Student: The target is a CDGSH-type iron-binding zinc finger domain protein from the Terrabacteria group: MTGSDPQPGFPAATPARGKAYTGEGVTVYFDAPRCIHVANCVRGLPHVFRPKERPWVQAGNAPAEQIAAVVRTCPTGALHYVLEGGPAEVPDQPTTITPVTDGPLNIRGDLVIRTPDGEVREVRAALCRCGASGNKPFCDGTHAKIGWKSGGEAPRSQRGDGHPEAGQRADGARESGET

The starting design is a 65-residue minibinder: DKELLEKFKKLLEEVEENGIAILEFSYPGGRTARFIFDSKSPYFEWDVNIFLDMLEDKLEELERQ

The two are predicted to dock like this:
């Protein structure tokens, strides 16, 4: 993504892939198109991640290392952090790929993702499985809106890495690759 | 830039009228990204605040020119 992105109605992402929210000794970056509302961040540090306020990330409200720990639980990589003086986030080993029931492929590891825009280095990503994401190769939550079904794979948990597939589905196409 | 604000106003009108609006961006190389604003979603206020935070960045970037 270019820093001079002229896309209408949507501010260009910063060079660290998203809006920066600065705290004491830490900067949190949020790449909004990658967020699918898993909400591990809100549950982990509700005084920092505040969906009903602006700015919604208030990185001054907790120690830098606690913020970093919670950011690492974001499965999509919508959230990243930079600690003043380091260290950088260490990728998981081994690399894991976890299919979320009715949802994306969650990947944790040392990743290089090649997109039409170029190469992206990631440590956490959620990739589209349903085929309908508007932000391919990344999941954008469309699977939930269209009611996409994966055939019951993966653990039941509706928190953790997989998200809120539970409950009401909004609208969208409900076709899955079921056959 | 007032064109940006007008596009945001139209987005809000679509949400009011249809309950949902989609904001789509294109990148060089053809990849796209999408925001879906759905007034019936439990995440609607969060998405609005996310977008407003990002709009603020764009305005600041333009002011540095």
């Amino acid at each position: 993504m270019t820093g001079s992105d002229p896309q209408p109605g949507f501010p260009a992402a910063t060079p660290a892939r998203g809006k920066a929210y600065t705290g004491e000794g830490v900067t949190v970056y949020f790449d909004a198109p990658r967020c699918i509302h898993v909400a591990n961040c809100v549950r982990g540090l509700p005084h920092v991640f505040r969906p009903k306020e602006r700015p919604w990330v208030q990185a001054g409200n907790a120690p830098a290392e606690q913020i970093a720990a919670v950011v690492r639980t974001c499965p999509t990589g919508a959230l990243h952090y930079v600690l003043e003086g380091g260290p950088a986030e260490v990728p998981d080993q081994p690399t894991t790929i976890t299919p979320v029931t009715d949802g994306p492929l969650n990947i944790r590891g040392d990743l290089v993702i090649r997109t039409p825009d170029g190469e992206v280095r990631e440590v956490r990503a959620a990739l589209c499985r349903c085929g309908a994401s508007g932000n391919k190769p990344f999941c954008d939550g469309t699977h939930a809106k269209i009611g996409w079904k994966s055939g019951g794979e993966a653990p039941r948990s509706q928190r953790g890495d997989g998200h809120p597939e539970a409950g009401q589905r909004a609208d969208g196409a409900r076709e899955s690759g079921e056959t | 830039d007032k064109e940006l604000l007008e596009k945001f106003k139209k987005l809000l009108e679509e949400v009011e009228e249809n309950g949902i609006a989609i904001l789509e961006f294109s990148y060089p190389g053809g990849r796209t990204a999408r925001f879906i604003f759905d007034s019936k979603s439990p995440y609607f206020e969060w998405d609005v605040n996310i977008f407003l935070d990002m709009l603020e960045d764009k305005l600041e970037e333009l002011e540095r020119q």

Where do they meet?

Tutor: The binder's second helix lies against target F30, H37, V42, P51 and W56, flanked by the basic K19, K52 and R54. Its second strand reaches target A32, P33 and K145. All structures and outcomes here are computed from modelled interfaces, with nothing measured. Each round is compared with the parent, the best design so far.

Student: The first round makes I20V and E45D. Binder I20 has no steady target contact, and E45 rests against target K52. Would this hurt the binder's predicted grip?

Tutor: No, binding should hold steady, and the parent stays. D45 forms a salt bridge with target K52, while binder A33 loses touch with target N135. An exposed charge pair may gain little over contact with water.

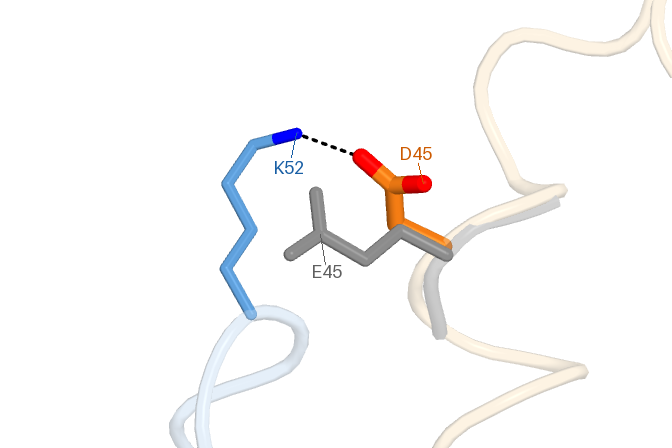
E45D beside target K52, with the old side chain gray, the new one orange and target residues blue. Only one of the repeated predictions is pictured each time, with dashes for its possible hydrogen bonds; a bond that most other predictions lack is treated as absent in the text.

Student: Next come F25L, in the first strand and off the interface, and M54E, where methionine grazes target K19 and A32. Is predicted affinity better than the parent's?

Tutor: No, about equal, so neither is kept. E54 only brushes target K19 and F30. The pose shifts, and binder A33 loses its backbone hydrogen bond to target G134, apparently at little net cost.

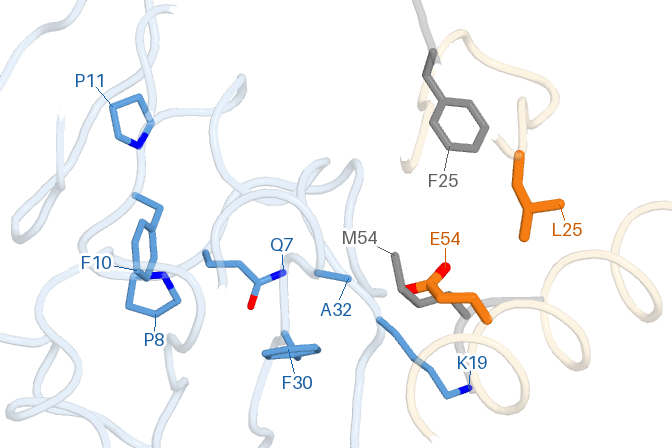
M54E and F25L, with target residues including K19, F30 and A32.

Student: What's the predicted verdict on R31A with F51Q? Binder R31 pairs with target D117 and hydrogen-bonds to N135, while F51 makes no lasting contact.

Tutor: Unfavorable: weaker binding. Neither new residue engages the target, the pose moves, and binder A33 and R34 lose contact with target G134. Removing arginine may loosen the strand, though a polar replacement for F51 could also unsettle the binder's fold.

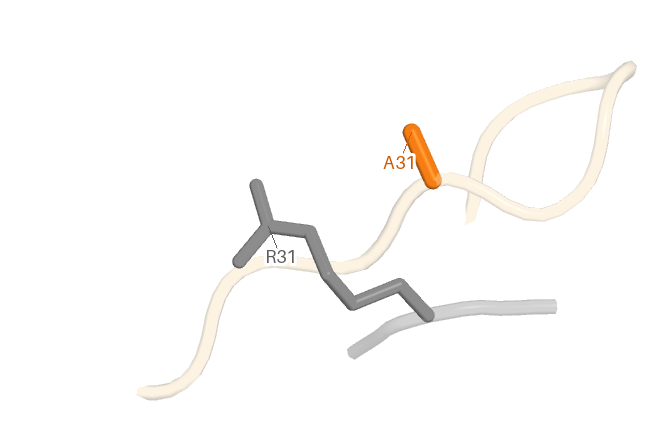
R31A, with the old binder laid onto the new pose and no target residue near enough to draw.

Student: Do F8E and I36E reduce predicted affinity? Binder F8, in the first helix, is off the interface, and I36 leans on target K145.

Tutor: No, affinity seems to increase, and this becomes the parent. E36 keeps that contact and adds a salt bridge to K145, while E8 stays clear of the target. Charge pairing is a plausible reason, but the pose also shifts and neither edit is tested alone.

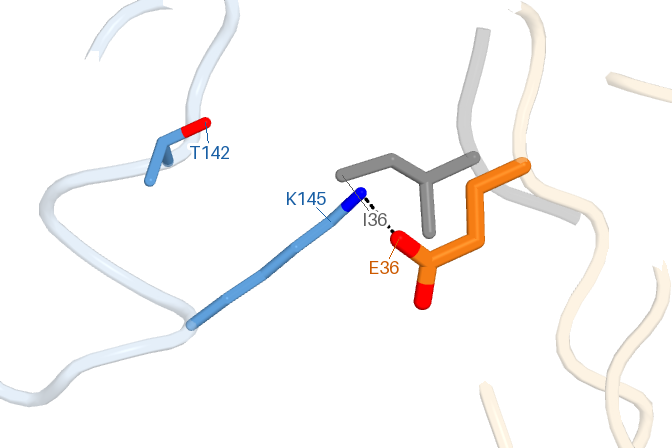
I36E with target T142 and K145.

Student: True or false: F25L with V48L is predicted to outperform this parent. Neither binder position has a steady target contact.

Tutor: False, it would underperform. Neither leucine reaches the target, yet binder F35 loses contact with target P33. Altered packing within the binder may be responsible.

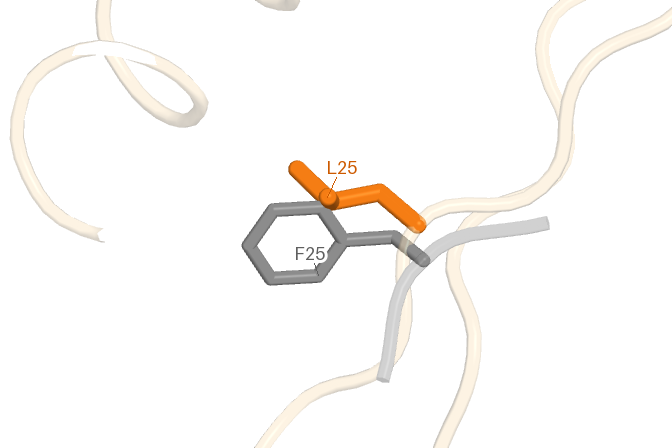
F25L, with no target residue near enough to draw.

Student: How is modelled binding affected by L11I alone? Binder L11 is in the first helix, away from the target.

Tutor: Positively, and it is carried forward. I11 makes no steady contact either, so the contacts don't explain the gain. The branched side chain might subtly change how the binder packs.

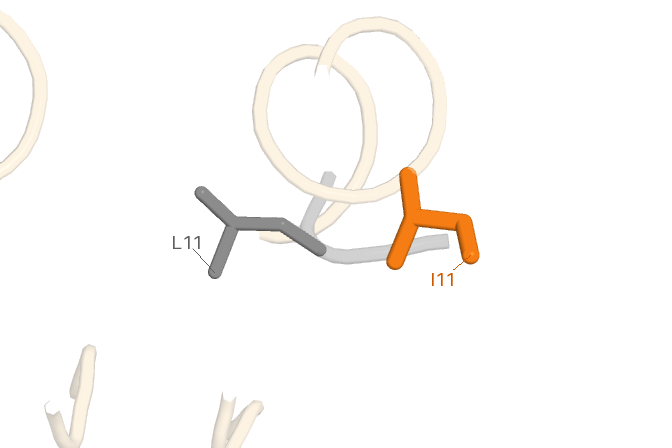
L11I, with no target residue within drawing range.

Student: F25L and M54E return on this parent, where binder F25 is still off the interface and M54 sits against target A32. Would they hurt the predicted grip?

Tutor: Yes, they would weaken binding. E54 only skims target K19, F30 and A32, and binder F35 again leaves target P33. Methionine may suit that nonpolar spot better than a charge does. The same pair tied earlier, so its effect seems to depend on the parent.

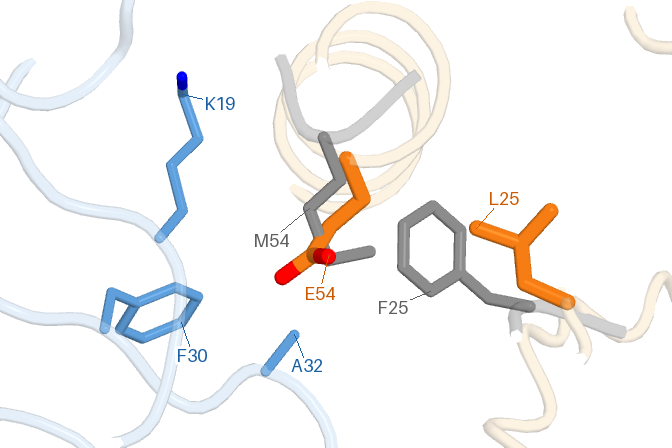
M54E and F25L, with target K19, F30 and A32.

Student: Do L4I and F37L give better predicted affinity? Neither old binder residue holds the target.

Tutor: No, about equal, and the parent stands. The new residues make no steady contact, but the pose shifts. Binder F25 gains target P33 and binder Y27 hydrogen-bonds to target D31, while binder R31 loses the salt bridge it has with D31 in the parent. These changes may cancel.

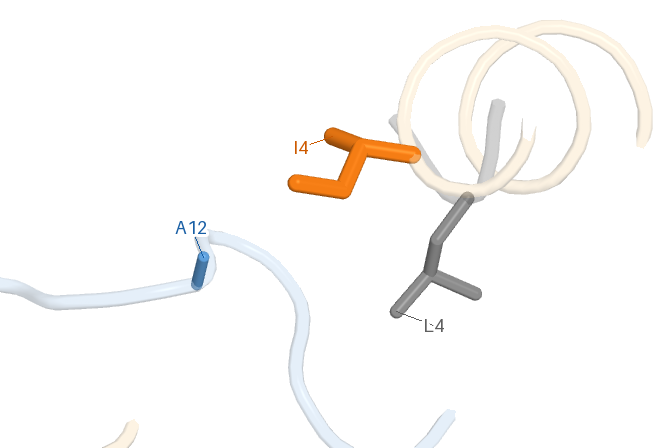
L4I near target A12, with the old binder laid onto the new pose.

Student: Now E36I and D53F. Binder E36 pairs with target K145. Binder D53 touches target K19, Y21 and P55, pairs with R54, and hydrogen-bonds to Y21 and the W56 backbone. What's the predicted verdict?

Tutor: Unfavorable: far weaker binding. No reliable pose emerges, so new contacts can't be read. Both acids are gone, and phenylalanine cannot reproduce aspartate's polar bonds, which probably matters greatly.

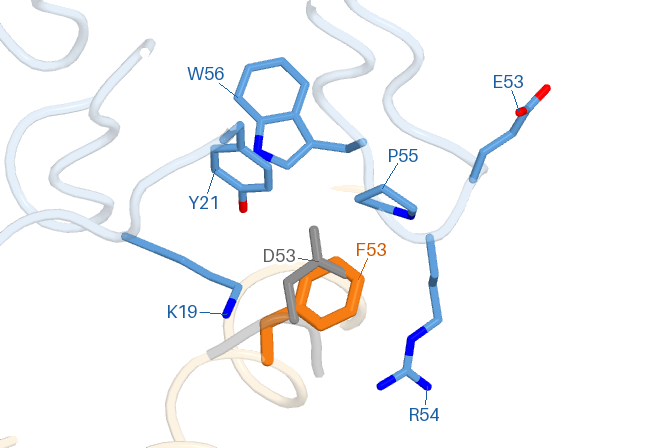
D53F with target residues including K19, Y21, R54 and W56.

Student: Do I50M and D53K reduce predicted affinity? Binder I50 nestles against target F30 and W56, and D53 has the network just described.

Tutor: Yes, it seems to drop sharply, again without a trustworthy pose. Lysine would bring positive charge beside target K19 and R54, a likely mismatch. Methionine's share of the loss can't be separated.

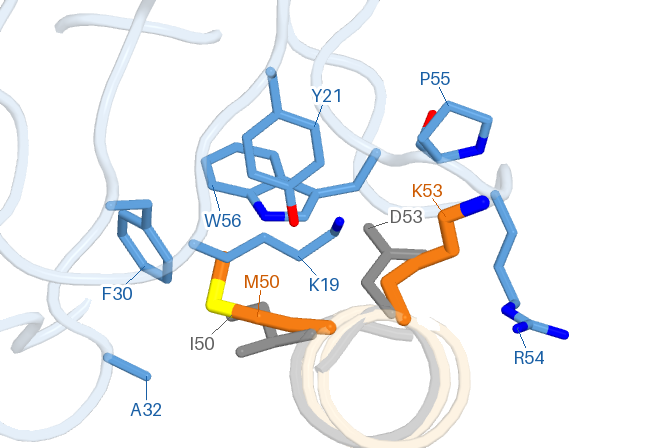
D53K and I50M laid onto the earlier design's pose, with target residues including K19, F30, R54 and W56.

Student: True or false: Y27M with L52Y is predicted to beat the parent. Binder Y27 touches target P33. Binder L52 lies along target R54 and hydrogen-bonds to it through the backbone.

Tutor: False, it would fall short. M27 still touches P33, and Y52 touches R54 without the hydrogen bond. Binder D53 also loses its salt bridge to R54, so the bulky ring may displace that arginine.

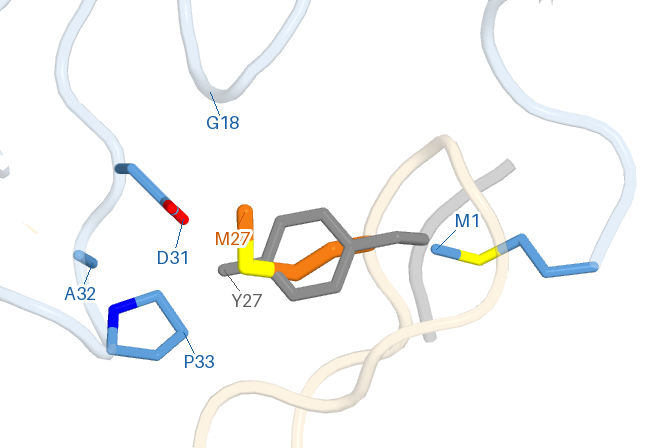
Y27M with target residues including D31, A32 and P33.

Student: How is modelled binding affected by R31H and W46R? Binder R31 pairs with target D31, and W46 fits among target H37, A39, V42, P51 and W56.

Tutor: Very negatively. The pose shifts, taking H31 to target G118, E119 and V120. R46 reaches target F30, P51 and W56 but misses H37, A39 and V42, and binder D47 and N49 lose hydrogen bonds to target H37 and P51. Arginine probably fills this largely nonpolar pocket poorly, though both edits may contribute.

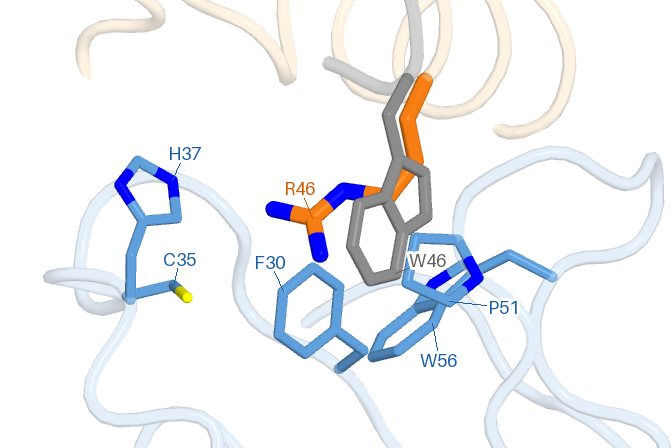
W46R with target F30, C35, H37, P51 and W56, the old binder laid onto the new pose.

Student: Would D47E and E56L hurt the predicted grip? Binder D47 hydrogen-bonds to target H37, and E56 forms a salt bridge with target R54.

Tutor: Yes, they would weaken it greatly. E47 keeps the bond to H37, but L56 makes no steady contact, and binder L52 and D53 lose their polar bonds to R54. E56 may help hold that arginine in place, although the longer E47 could also nudge the helix.

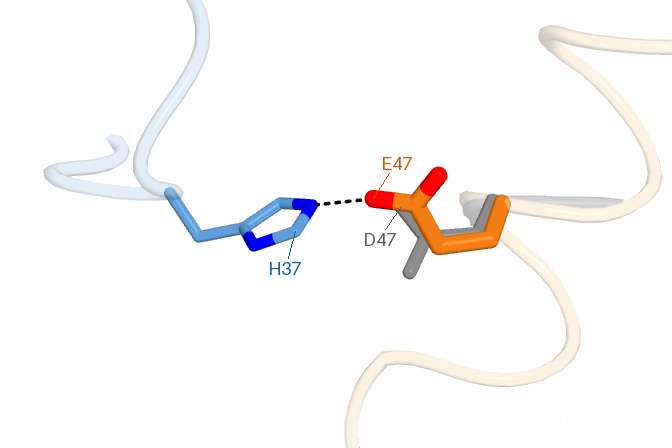
D47E beside target H37.

Student: Do L4I and Y27L give better predicted affinity? Binder L4 is off the interface, and Y27 rests on target P33.

Tutor: Yes, better affinity, and both are kept. L27 stays on P33, and I4 grazes target R54. Leucine may suit proline's nonpolar ring, but neither edit is isolated. Binder F35 loses target A32 and P33 here, so that contact alone is unlikely to explain the earlier setbacks.

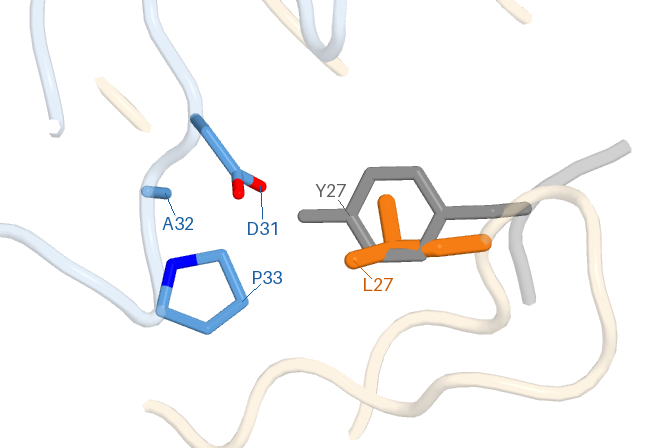
Y27L with target D31, A32 and P33.

Student: What's the predicted verdict on L12R with T32I? Binder L12 has no steady contact, and T32 just brushes target P33.

Tutor: Favorable: stronger binding, making a new parent. R12 stays off the target, and I32 is as marginal as threonine. Binder R34 approaches the like-charged target K145, and binder E45 leaves target K52, so the contacts don't explain the gain. Isoleucine's liking for strands might help the fold.

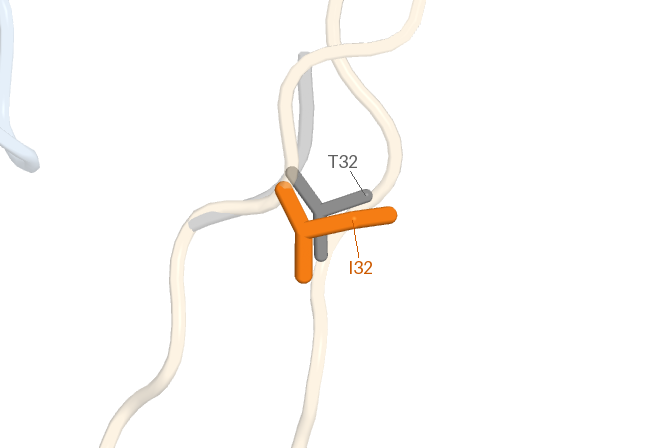
T32I, with no target residue close enough to show.

Student: Does D53S alone reduce predicted affinity? Binder D53 still engages target K19, Y21, R54, P55 and W56.

Tutor: Yes, it seems to fall steeply. S53 only grazes K19 and Y21, the pose shifts, and binder I50 loses target W56. A new salt bridge from binder E8 to target R54 doesn't compensate. This isolates position 53: small and polar isn't enough, probably because the site needs the carboxylate.

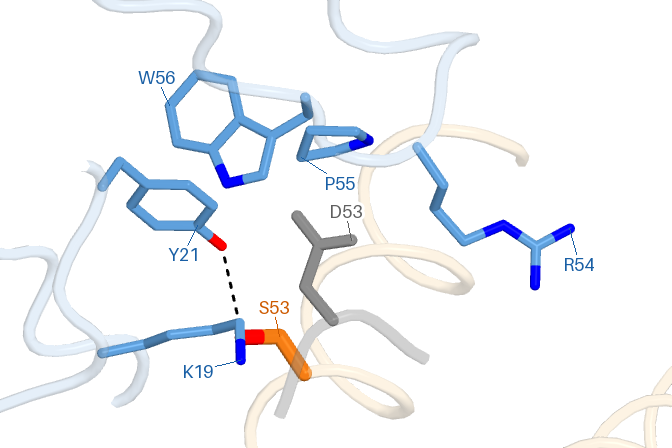
D53S with target K19, Y21, R54, P55 and W56.

Student: True or false: I32M with L52R is predicted to outperform the parent. Binder I32 skims target P33, and L52 has its side-chain contact and backbone bond with target R54.

Tutor: False, it would do far worse. M32 gains a backbone hydrogen bond with target G134, but R52 loses the one to R54 and sets positive charge beside it. Repulsion is a likely contributor, though tyrosine at 52 loses that bond too.

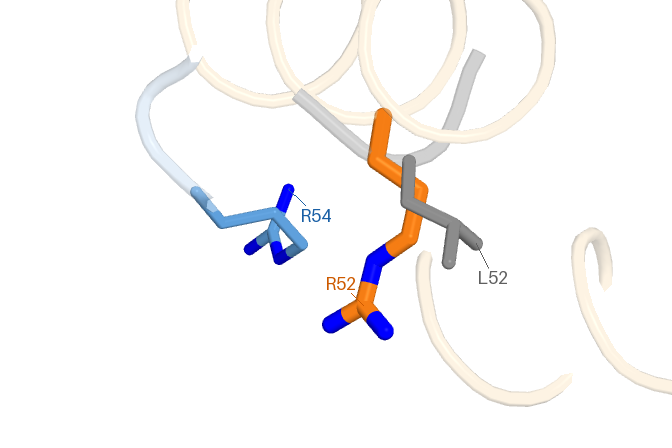
L52R beside target R54.

Student: How is modelled binding affected by M54I and D57A? Binder M54 touches target A32, and D57 forms a salt bridge with target K19.

Tutor: It isn't, really, so the parent stays. I54 lightly touches K19 and A32, A57 meets K19 without the charge pair, and binder F35 regains A32. That salt bridge looks dispensable, unless the other changes mask its loss.

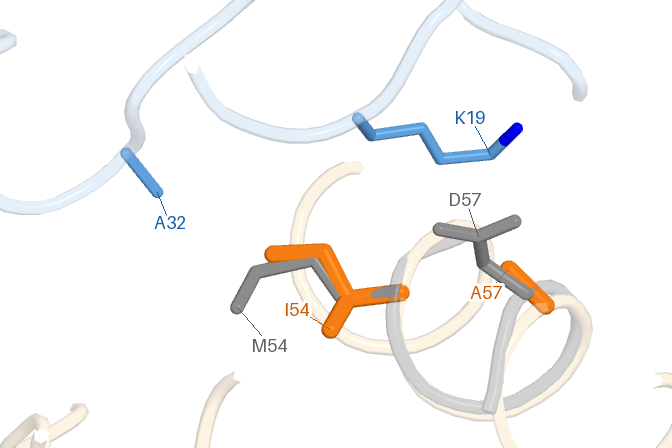
D57A and M54I with target K19 and A32.

Student: Which design is best overall?

Tutor: The one carrying L4I, F8E, L11I, L12R, Y27L, T32I and I36E. It is predicted to bind far better than the start, with a confidently modelled interface: DKEILEKEKKIREEVEENGIAILEFSLPGGRIARFEFDSKSPYFEWDVNIFLDMLEDKLEELERQ

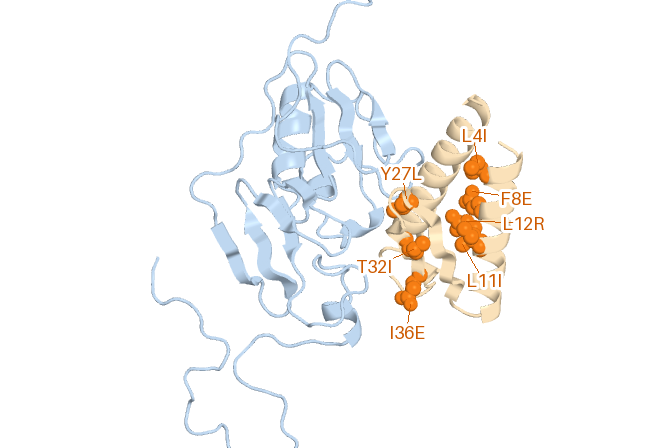
The final complex, with the target pale blue, the binder pale orange and side chains that differ from the start as orange spheres.

Student: So what does this target want from a binder?

Tutor: The predictions favor keeping the second helix's contacts. The clearest case is binder D53, an acid bonded to target Y21, R54 and the W56 backbone. Paired edits also support binder L52 and E56 around target R54, and a large aromatic at 46 in the pocket by target V42, P51 and W56. Binder I50 supplies nonpolar contact with target F30 and W56, while binder D47 and N49 hydrogen-bond to target H37 and the P51 and E53 backbone.

On the strands, they favor an acid at 36 facing target K145, leucine at 27 against target P33, and arginine at 31 near target D31. Binder positions 45 and 57 look more tolerant, and L11I shows that a position off the interface can matter. They disfavor replacing D53, putting positive charge beside target K19 or R54, and placing a charge in the W46 pocket.